Side-chain swaps in a nanobody against YhbY

A glutamate on one helix of our target, the ribosome assembly RNA-binding protein YhbY from Pseudomonadota, sits ringed by a nanobody's tyrosine, leucine and lysine side chains. Nearby lie glutamines, aspartates and a partly hydrophobic strand. All structures and binding effects here are computed, not measured.

The target: MDMNTKQIKHLKSLGHKLNPIVTVGQHGMKESINNELEIALDYHQLVKLKVSVGDRDARDALVQQIVETHKVLLVQRVGNIALLYRKNKNKPSVFEVSV

The starting nanobody: EVQLVESGGGVVQPGGSLRLSCAASGFISRKTVLYWYRQAAGIERELIASILGDTYIYYVDSVKGRFTISRDNSENTMYLQMNSLRAEDTGLYYCAKPARTRIPDVVVYRNLKKVWGQGTLVTVSS

Predicted starting complex, target first:
């Protein structure tokens, strides 16, 4: 994804206002959670994920796999939170302003 | 610093099978995700499978049901069993792992580095 610094700052700003809508618990990624994440990414494009698994090493490993698997940009990673972005060609850009 | 070496590539007819190995030079934690990528000539590397511990295994749709990823922690080795091979599976196969176990708390990821093997060539031809 080719994004400039201004766009990335904008994504972080939009993400700050979001609540986590997908949570991964102590049992890791299940098929239902993986499908939930795909649906959320397609619909919202910018998604806040809460990763509540094991210690930090376990959380980071799962985030790394999620990034590669779902082909997302990791915009921000703070504590248990990962802010994920993936453009959906069939949706308006999160950067577009209505006239 | 852990190094990765692929082996098991070769020439095989369509419908045939190969078993690829990825040997690590040292210990790799079960909390480390391991990847298989492939690269056909003139194309970017494509993630085809990954394994994290016992609980999550990923396959790209084009290999589901034909390829099986597995891991032997006692020998620091990952495998890719490739069955029902097709001409389009021809390419250079790489294993990879993240260069670091932890992600910095406030980082935009185009700088997440991986450790790569040198690759093993798979040729599927009649």
């Amino acid at each position: 994804m080719d994004m400039n610094t201004k766009q990335i700052k904008h994504l972080k700003s939009l993400g700050h206002k979001l609540n986590p809508i997908v949570t991964v618990g102590q049992h890791g990624m299940k098929e239902s959670i993986n499908n939930e994440l795909e649906i959320a990414l397609d619909y919202h494009q910018l998604v806040k994920l809460k990763v509540s698994v094991g210690d930090r090493d376990a959380r980071d490993a799962l985030v790394q796999q999620i990034v590669e698997t779902h082909k997302v940009l990791l915009v921000q990673r703070v504590g248990n939170i990962a802010l994920l972005y993936r453009k959906n060609k069939n949706k308006p850009s999160v950067f577009e302003v209505s006239v | 610093e852990v190094q990765l070496v692929e082996s098991g590539g070769g020439v095989v007819q369509p419908g045939g099978s190969l078993r690829l190995s990825c040997a690590a030079s040292g210990f790799i934690s079960r909390k480390t995700v391991l990847y298989w990528y492939r690269q056909a000539a003139g194309i970017e590397r494509e993630l085809i499978a990954s394994i994290l511990g016992d609980t999550y295994i990923y396959y790209v749709d084009s290999v589901k049901g034909r390829f099986t990823i597995s891991r032997d922690n006692s020998e620091n080795t990952m495998y890719l069993q490739m069955n029902s091979l097709r001409a389009e599976d021809t390419g250079l196969y790489y294993c990879a792992k993240p260069a670091r176990t932890r992600i910095p708390d406030v980082v935009v990821y185009r700088n997440l580095k991986k450790v790569w093997g040198q690759g093993t060539l798979v040729t599927v031809s009649s």

Numbering runs sequentially along each chain, with no antibody scheme. Each trial is compared with the parent sequence, the best design so far, and only swaps that improve on it are carried forward.

1. In the binder's CDR1, Lys31 forms a salt bridge with target Asp55 and rests on Asp57 and Ala58, while Val33 meets target Gln65. Will K31L/V33I let the binder engage the target more strongly? No, less strongly, by prediction. Both new residues keep the packing, but the bridge goes, and new contacts elsewhere do not compensate. A greasy leucine may suit the aspartates poorly, or isoleucine may crowd Gln65.

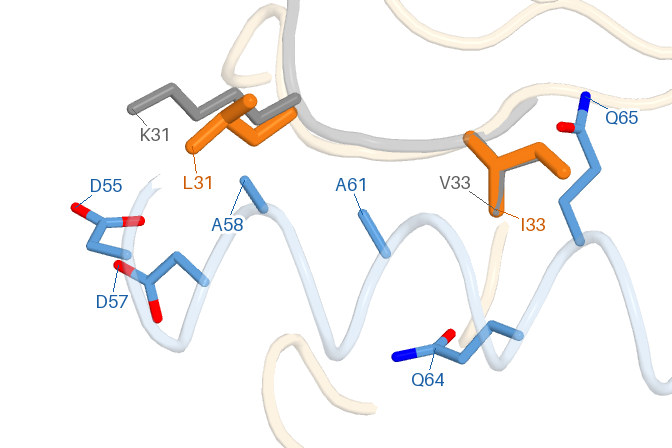
K31L/V33I near target Asp55, Asp57 and Gln65, with old side chains gray, new ones orange and target residues blue. Dashes in these pictures mark polar contacts in a single prediction; only those that persist from model to model count as bonds in the text.

2. Binder Tyr109, in CDR3, lies against target Leu74 and pairs backbones with it, while Lys31 bridges to Asp55. Does K31N/Y109F hurt or help binding? Neither, in the prediction. Asn31 still meets Asp57, and Phe109 only grazes target Leu73 and Leu74, so neither lost bond seems essential.

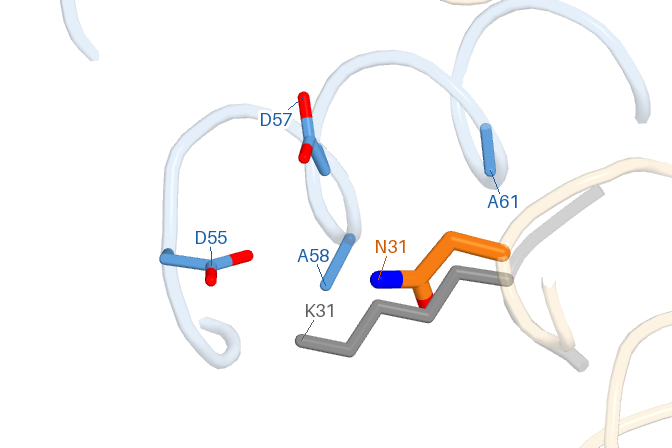
K31N beside target Asp55, Asp57 and Ala58.

3. Binder Val106, in CDR3, brushes target Gln76 and Arg77. How is the thermodynamic favourability of binding affected by V106G? It is predicted to be unaffected. Glycine makes no lasting contact, and the valine probably contributes little in this parent sequence.

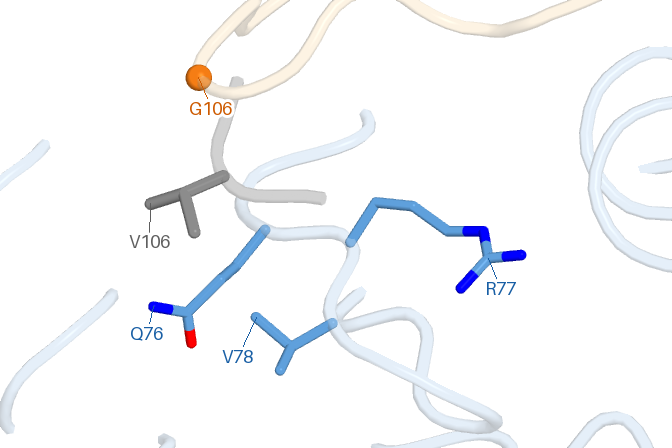
V106G near target Gln76, Arg77 and Val78.

4. Binder Ser50, in CDR2, hydrogen-bonds to target Gln65, and Pro98, in CDR3, rests on target Gln64. What does S50L/P98L do to recognition of the target? Predicted recognition suffers. The leucines touch the same glutamines, but the hydrogen bond is gone and the binder shifts, with Lys31 trading Asp55 for Asp57. Added bulk at either position may push it off its seat on the helix.

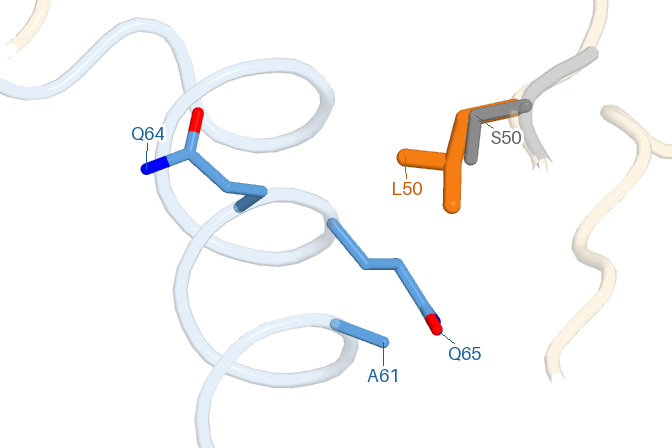
S50L near target Ala61, Gln64 and Gln65, with the old binder laid onto the new pose.

5. Return to binder Lys31 and its bridge to target Asp55. Will K31N alone make the binder engage more strongly? No, about as strongly, as modelled. Asn31 lies against Asp57 and Ala58 without the bridge, so losing that charge pair is unlikely to explain trial 1 by itself.

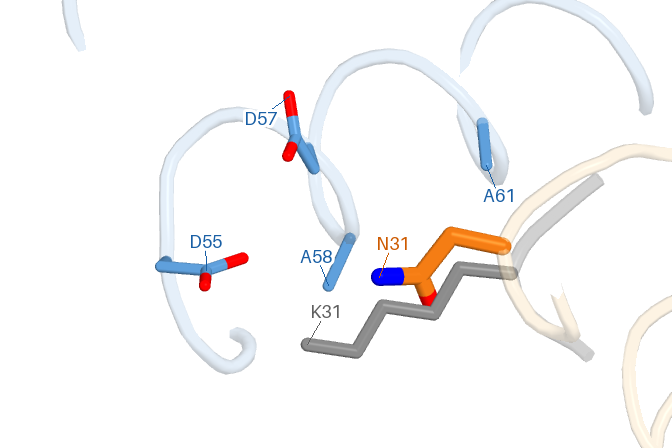
K31N with target Asp55, Asp57, Ala58 and Ala61.

6. In CDR3, binder Ile103 nestles among target Asp60, Val63, Gln64 and Leu74, its backbone hydrogen-bonded to Arg56 and Asp60. Neighbouring Pro104 skims Arg56. Say whether I103N/P104Q hurts or helps binding. Neither, by computation. Both new residues lose steady contact, but binder Val106 reaches target Ile8 and Val107 pairs backbones with Leu74. The loop seems to compensate with another grip.

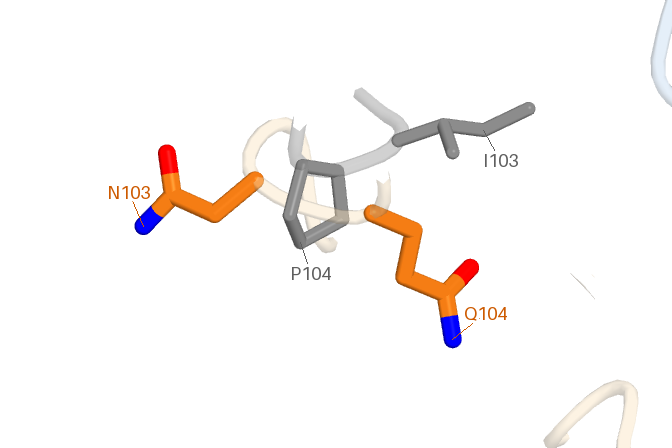
I103N/P104Q, with the old binder laid onto the new pose and no target residue close enough to draw.

7. Binder Ser50 bonds to target Gln65, and Ile103 covers the patch around target Val63 and Leu74. How does the favourability of binding respond to S50H/I103R? It is predicted to fall steeply. The variant cannot be placed reliably, so contacts offer no explanation. Histidine may crowd the helix, and arginine may be unwelcome near target Arg56.

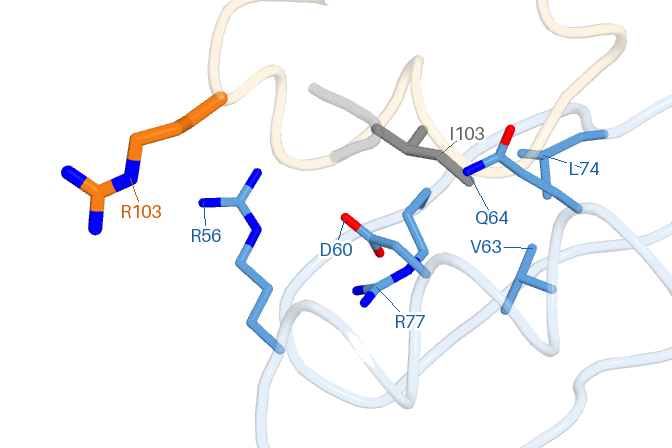
I103R laid onto the earlier design's pose, near target Arg56, Asp60, Val63 and Leu74.

8. Take binder Ile103 on that same patch, and Val106 at the fringe of target Gln76 and Arg77. Can you work out the effect of I103K/V106S on recognition? It suffers in the prediction. Neither new residue holds a contact, and binder Thr101 loses its backbone bond to Gln64. Since position 106 tolerates glycine, lysine is the likelier cause, perhaps through repulsion from Arg56.

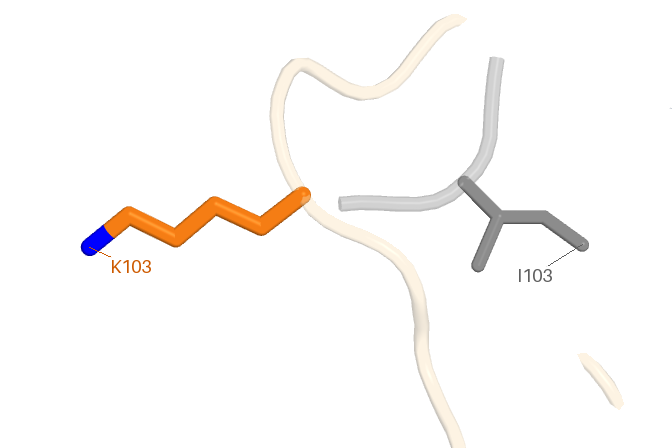
I103K, with the old binder laid onto the new pose and no target residue within drawing range.

9. In CDR3, binder Arg102 bridges to target Asp57 while lying against the similarly charged Arg56, and Leu112 touches target Gln64. Will R102H/L112T strengthen engagement? No, the expected strength is about the same. His102 hydrogen-bonds to Asp57, Thr112 hardly reaches the target, and binder Tyr109 settles against Gln64 and Val67. Reduced repulsion and new packing may offset the losses.

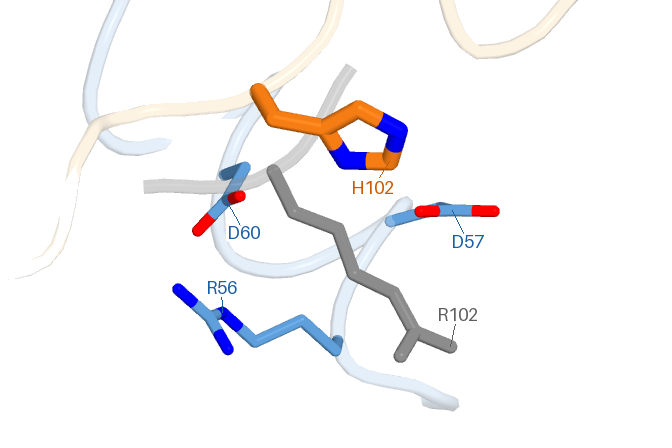
R102H beside target Arg56, Asp57 and Asp60.

10. Binder Pro104 makes only glancing contact with target Arg56. Does P104A hurt or help binding? Neither, as computed. Alanine stays just as peripheral, near Arg56 and Arg77, which suggests the loop does not need proline's rigidity.

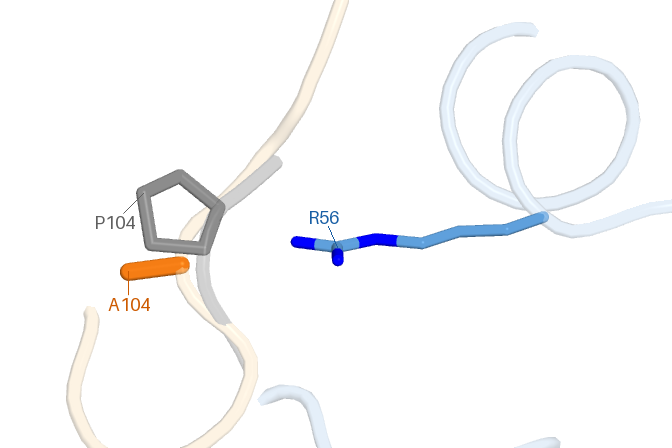
P104A beside target Arg56.

11. Binder Ile103 and Leu112 both lean on target Gln64, with the isoleucine also reaching Val63 and Leu74. How is the favourability of binding affected by I103K/L112E? It goes down in the model. Glu112 keeps the contact with Gln64 and adds a hydrogen bond, but Lys103 merely grazes Asp60. Positive charge at 103 is again suspect, though it is not tested alone.

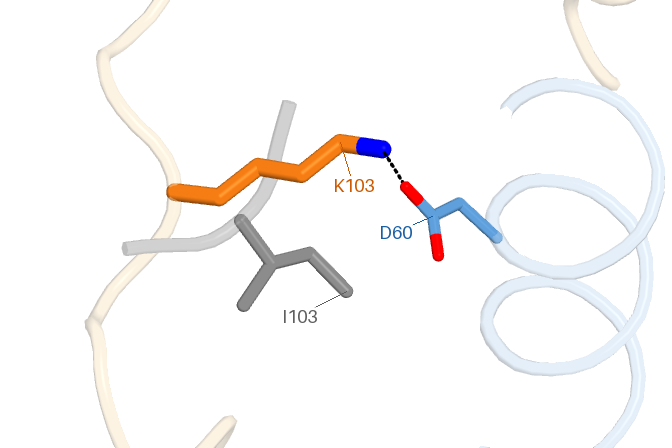
I103K near target Asp60, with the old binder laid onto the new pose.

12. Binder Tyr58, in CDR2, rests on target Thr69. Thr101, in CDR3, touches target Asp57 and bonds through its backbone to Gln64. What happens to recognition with Y58W/T101N? Predicted recognition improves, and this becomes the parent sequence. Trp58 stays on Thr69, now joined by binder Leu47, while Asn101 keeps the backbone bond. The broader ring may cover this end of the helix better, but either swap could be responsible.

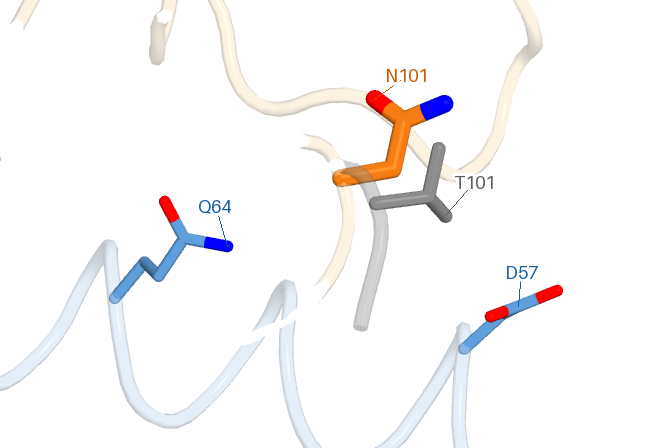
T101N near target Asp57 and Gln64.

13. Binder Thr55, in CDR2, skims the target from Gln26 to Met29. Will T55G let the binder engage more strongly? Yes, more strongly, by prediction, and the swap joins the parent sequence. Glycine has no stable contact, but binder Ser50 and Leu52 close against Gln65, while some contacts lapse, including Asn101's bond to Gln64. Glycine's backbone freedom may let CDR2 seat more snugly.

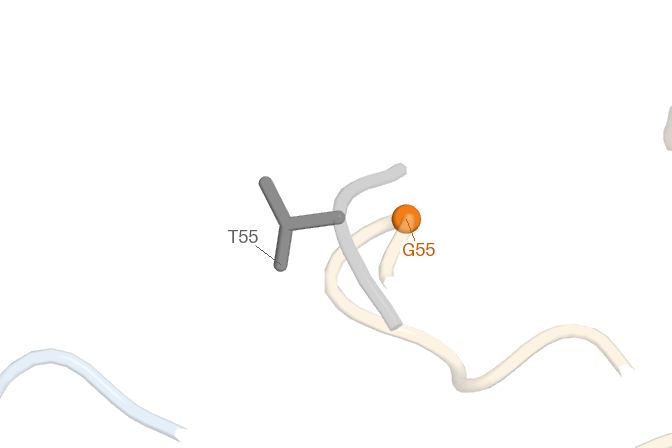
T55G, with the old binder laid onto the new pose and no target residue near enough to show.

14. Binder Ser50 now both bonds to and presses on target Gln65, and Tyr109 lies against target Met3, Ile8 and Leu73. Say whether S50N/Y109I hurts or helps binding. Neither, the prediction says. Asn50 hydrogen-bonds to Gln65 and Thr69, and Ile109 pairs backbones with Leu74, but binder Leu47 leaves Thr69. The new bonds may simply balance the lost packing.

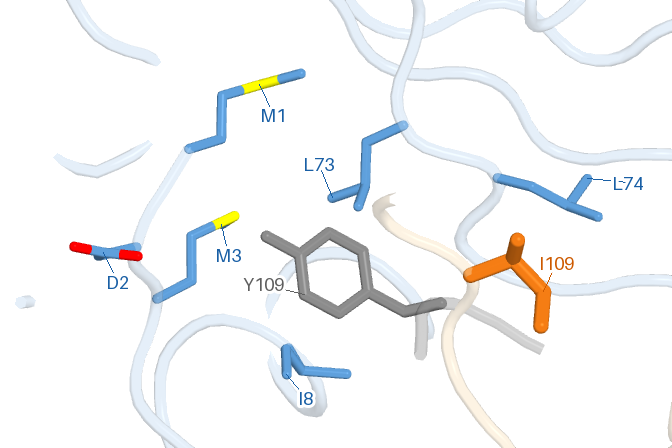
Y109I near target Met3, Ile8, Leu73 and Leu74.

15. In CDR3, binder Asn101 now only brushes target Asp57, Asp60 and Gln64, and Val108 grazes target Leu74. How does N101T/V108S affect the favourability of binding? It is predicted to go up, and both swaps enter the parent sequence. Thr101 and Ser108 touch the target only lightly. However, binder Arg102 bridges to Asp60, Val106 meets Ile8, and Val107 pairs backbones with Leu74. The gain probably reflects a resettled loop, with neither swap isolated as the cause.

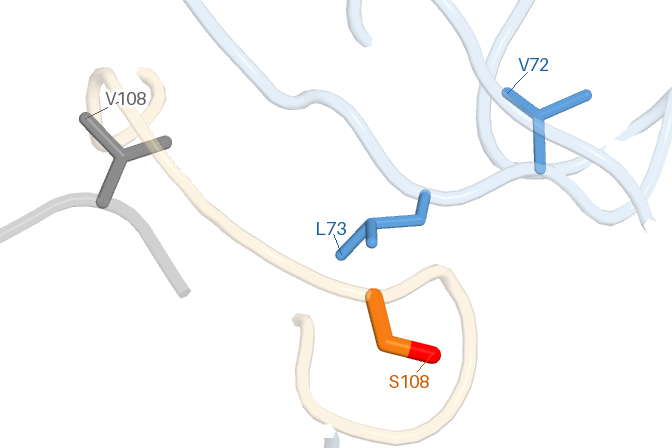
V108S near target Val72 and Leu73, with the old binder laid onto the new pose.

16. Binder Asn111, in CDR3, just reaches target Asp2. How does N111D change recognition? It looks essentially the same in the model. Asp111 has no persistent contact, so its charge is probably too far out to matter.

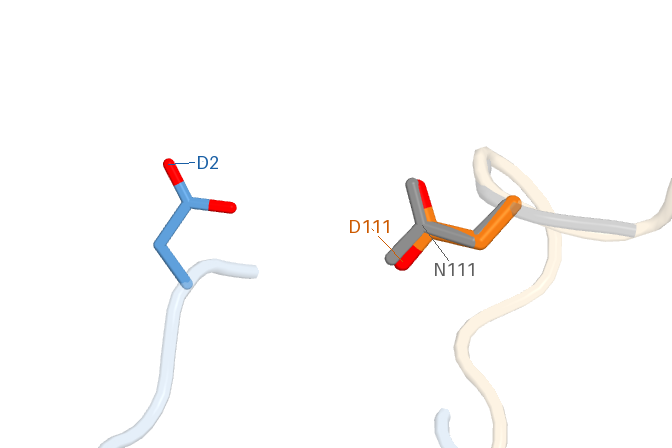
N111D near target Asp2.

The best design of the series comes from trial 15 and carries T55G/Y58W/V108S, with position 101 back at threonine. It is predicted to bind far better than the start, with a confidently modelled interface.

Its sequence: EVQLVESGGGVVQPGGSLRLSCAASGFISRKTVLYWYRQAAGIERELIASILGDGYIWYVDSVKGRFTISRDNSENTMYLQMNSLRAEDTGLYYCAKPARTRIPDVVSYRNLKKVWGQGTLVTVSS

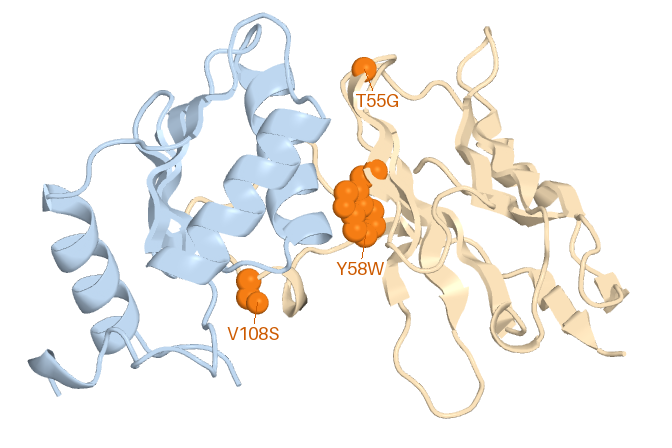
The whole final complex, with the target pale blue, the binder pale orange and side chains that differ from the start as orange spheres.

So what does YhbY want from a binder? The predictions favor close coverage of its helix. Target Glu68 is held by a hydrogen bond from binder Tyr37, a salt bridge from Lys114 and packing from Tyr35 and Leu47, though no trial varies these. Target Gln65 takes a compact polar partner at binder position 50, serine or asparagine, flanked by Val33 and Leu52. Target Gln64 is covered by the binder's nonpolar Pro98, Ile103 and Leu112, and Thr69 by an aromatic ring at 58.

The predictions also favor glycine at binder position 55, and a CDR3 that pairs backbones with the target around Val72 and Leu74, with a small polar serine at 108 in the best design. Positions 104 and 111 tolerate the swaps tried, as does 31 with asparagine. On the evidence of paired swaps, they disfavor positive charge at 103, bulky replacements around 50 and 98, and leucine at 31 combined with isoleucine at 33.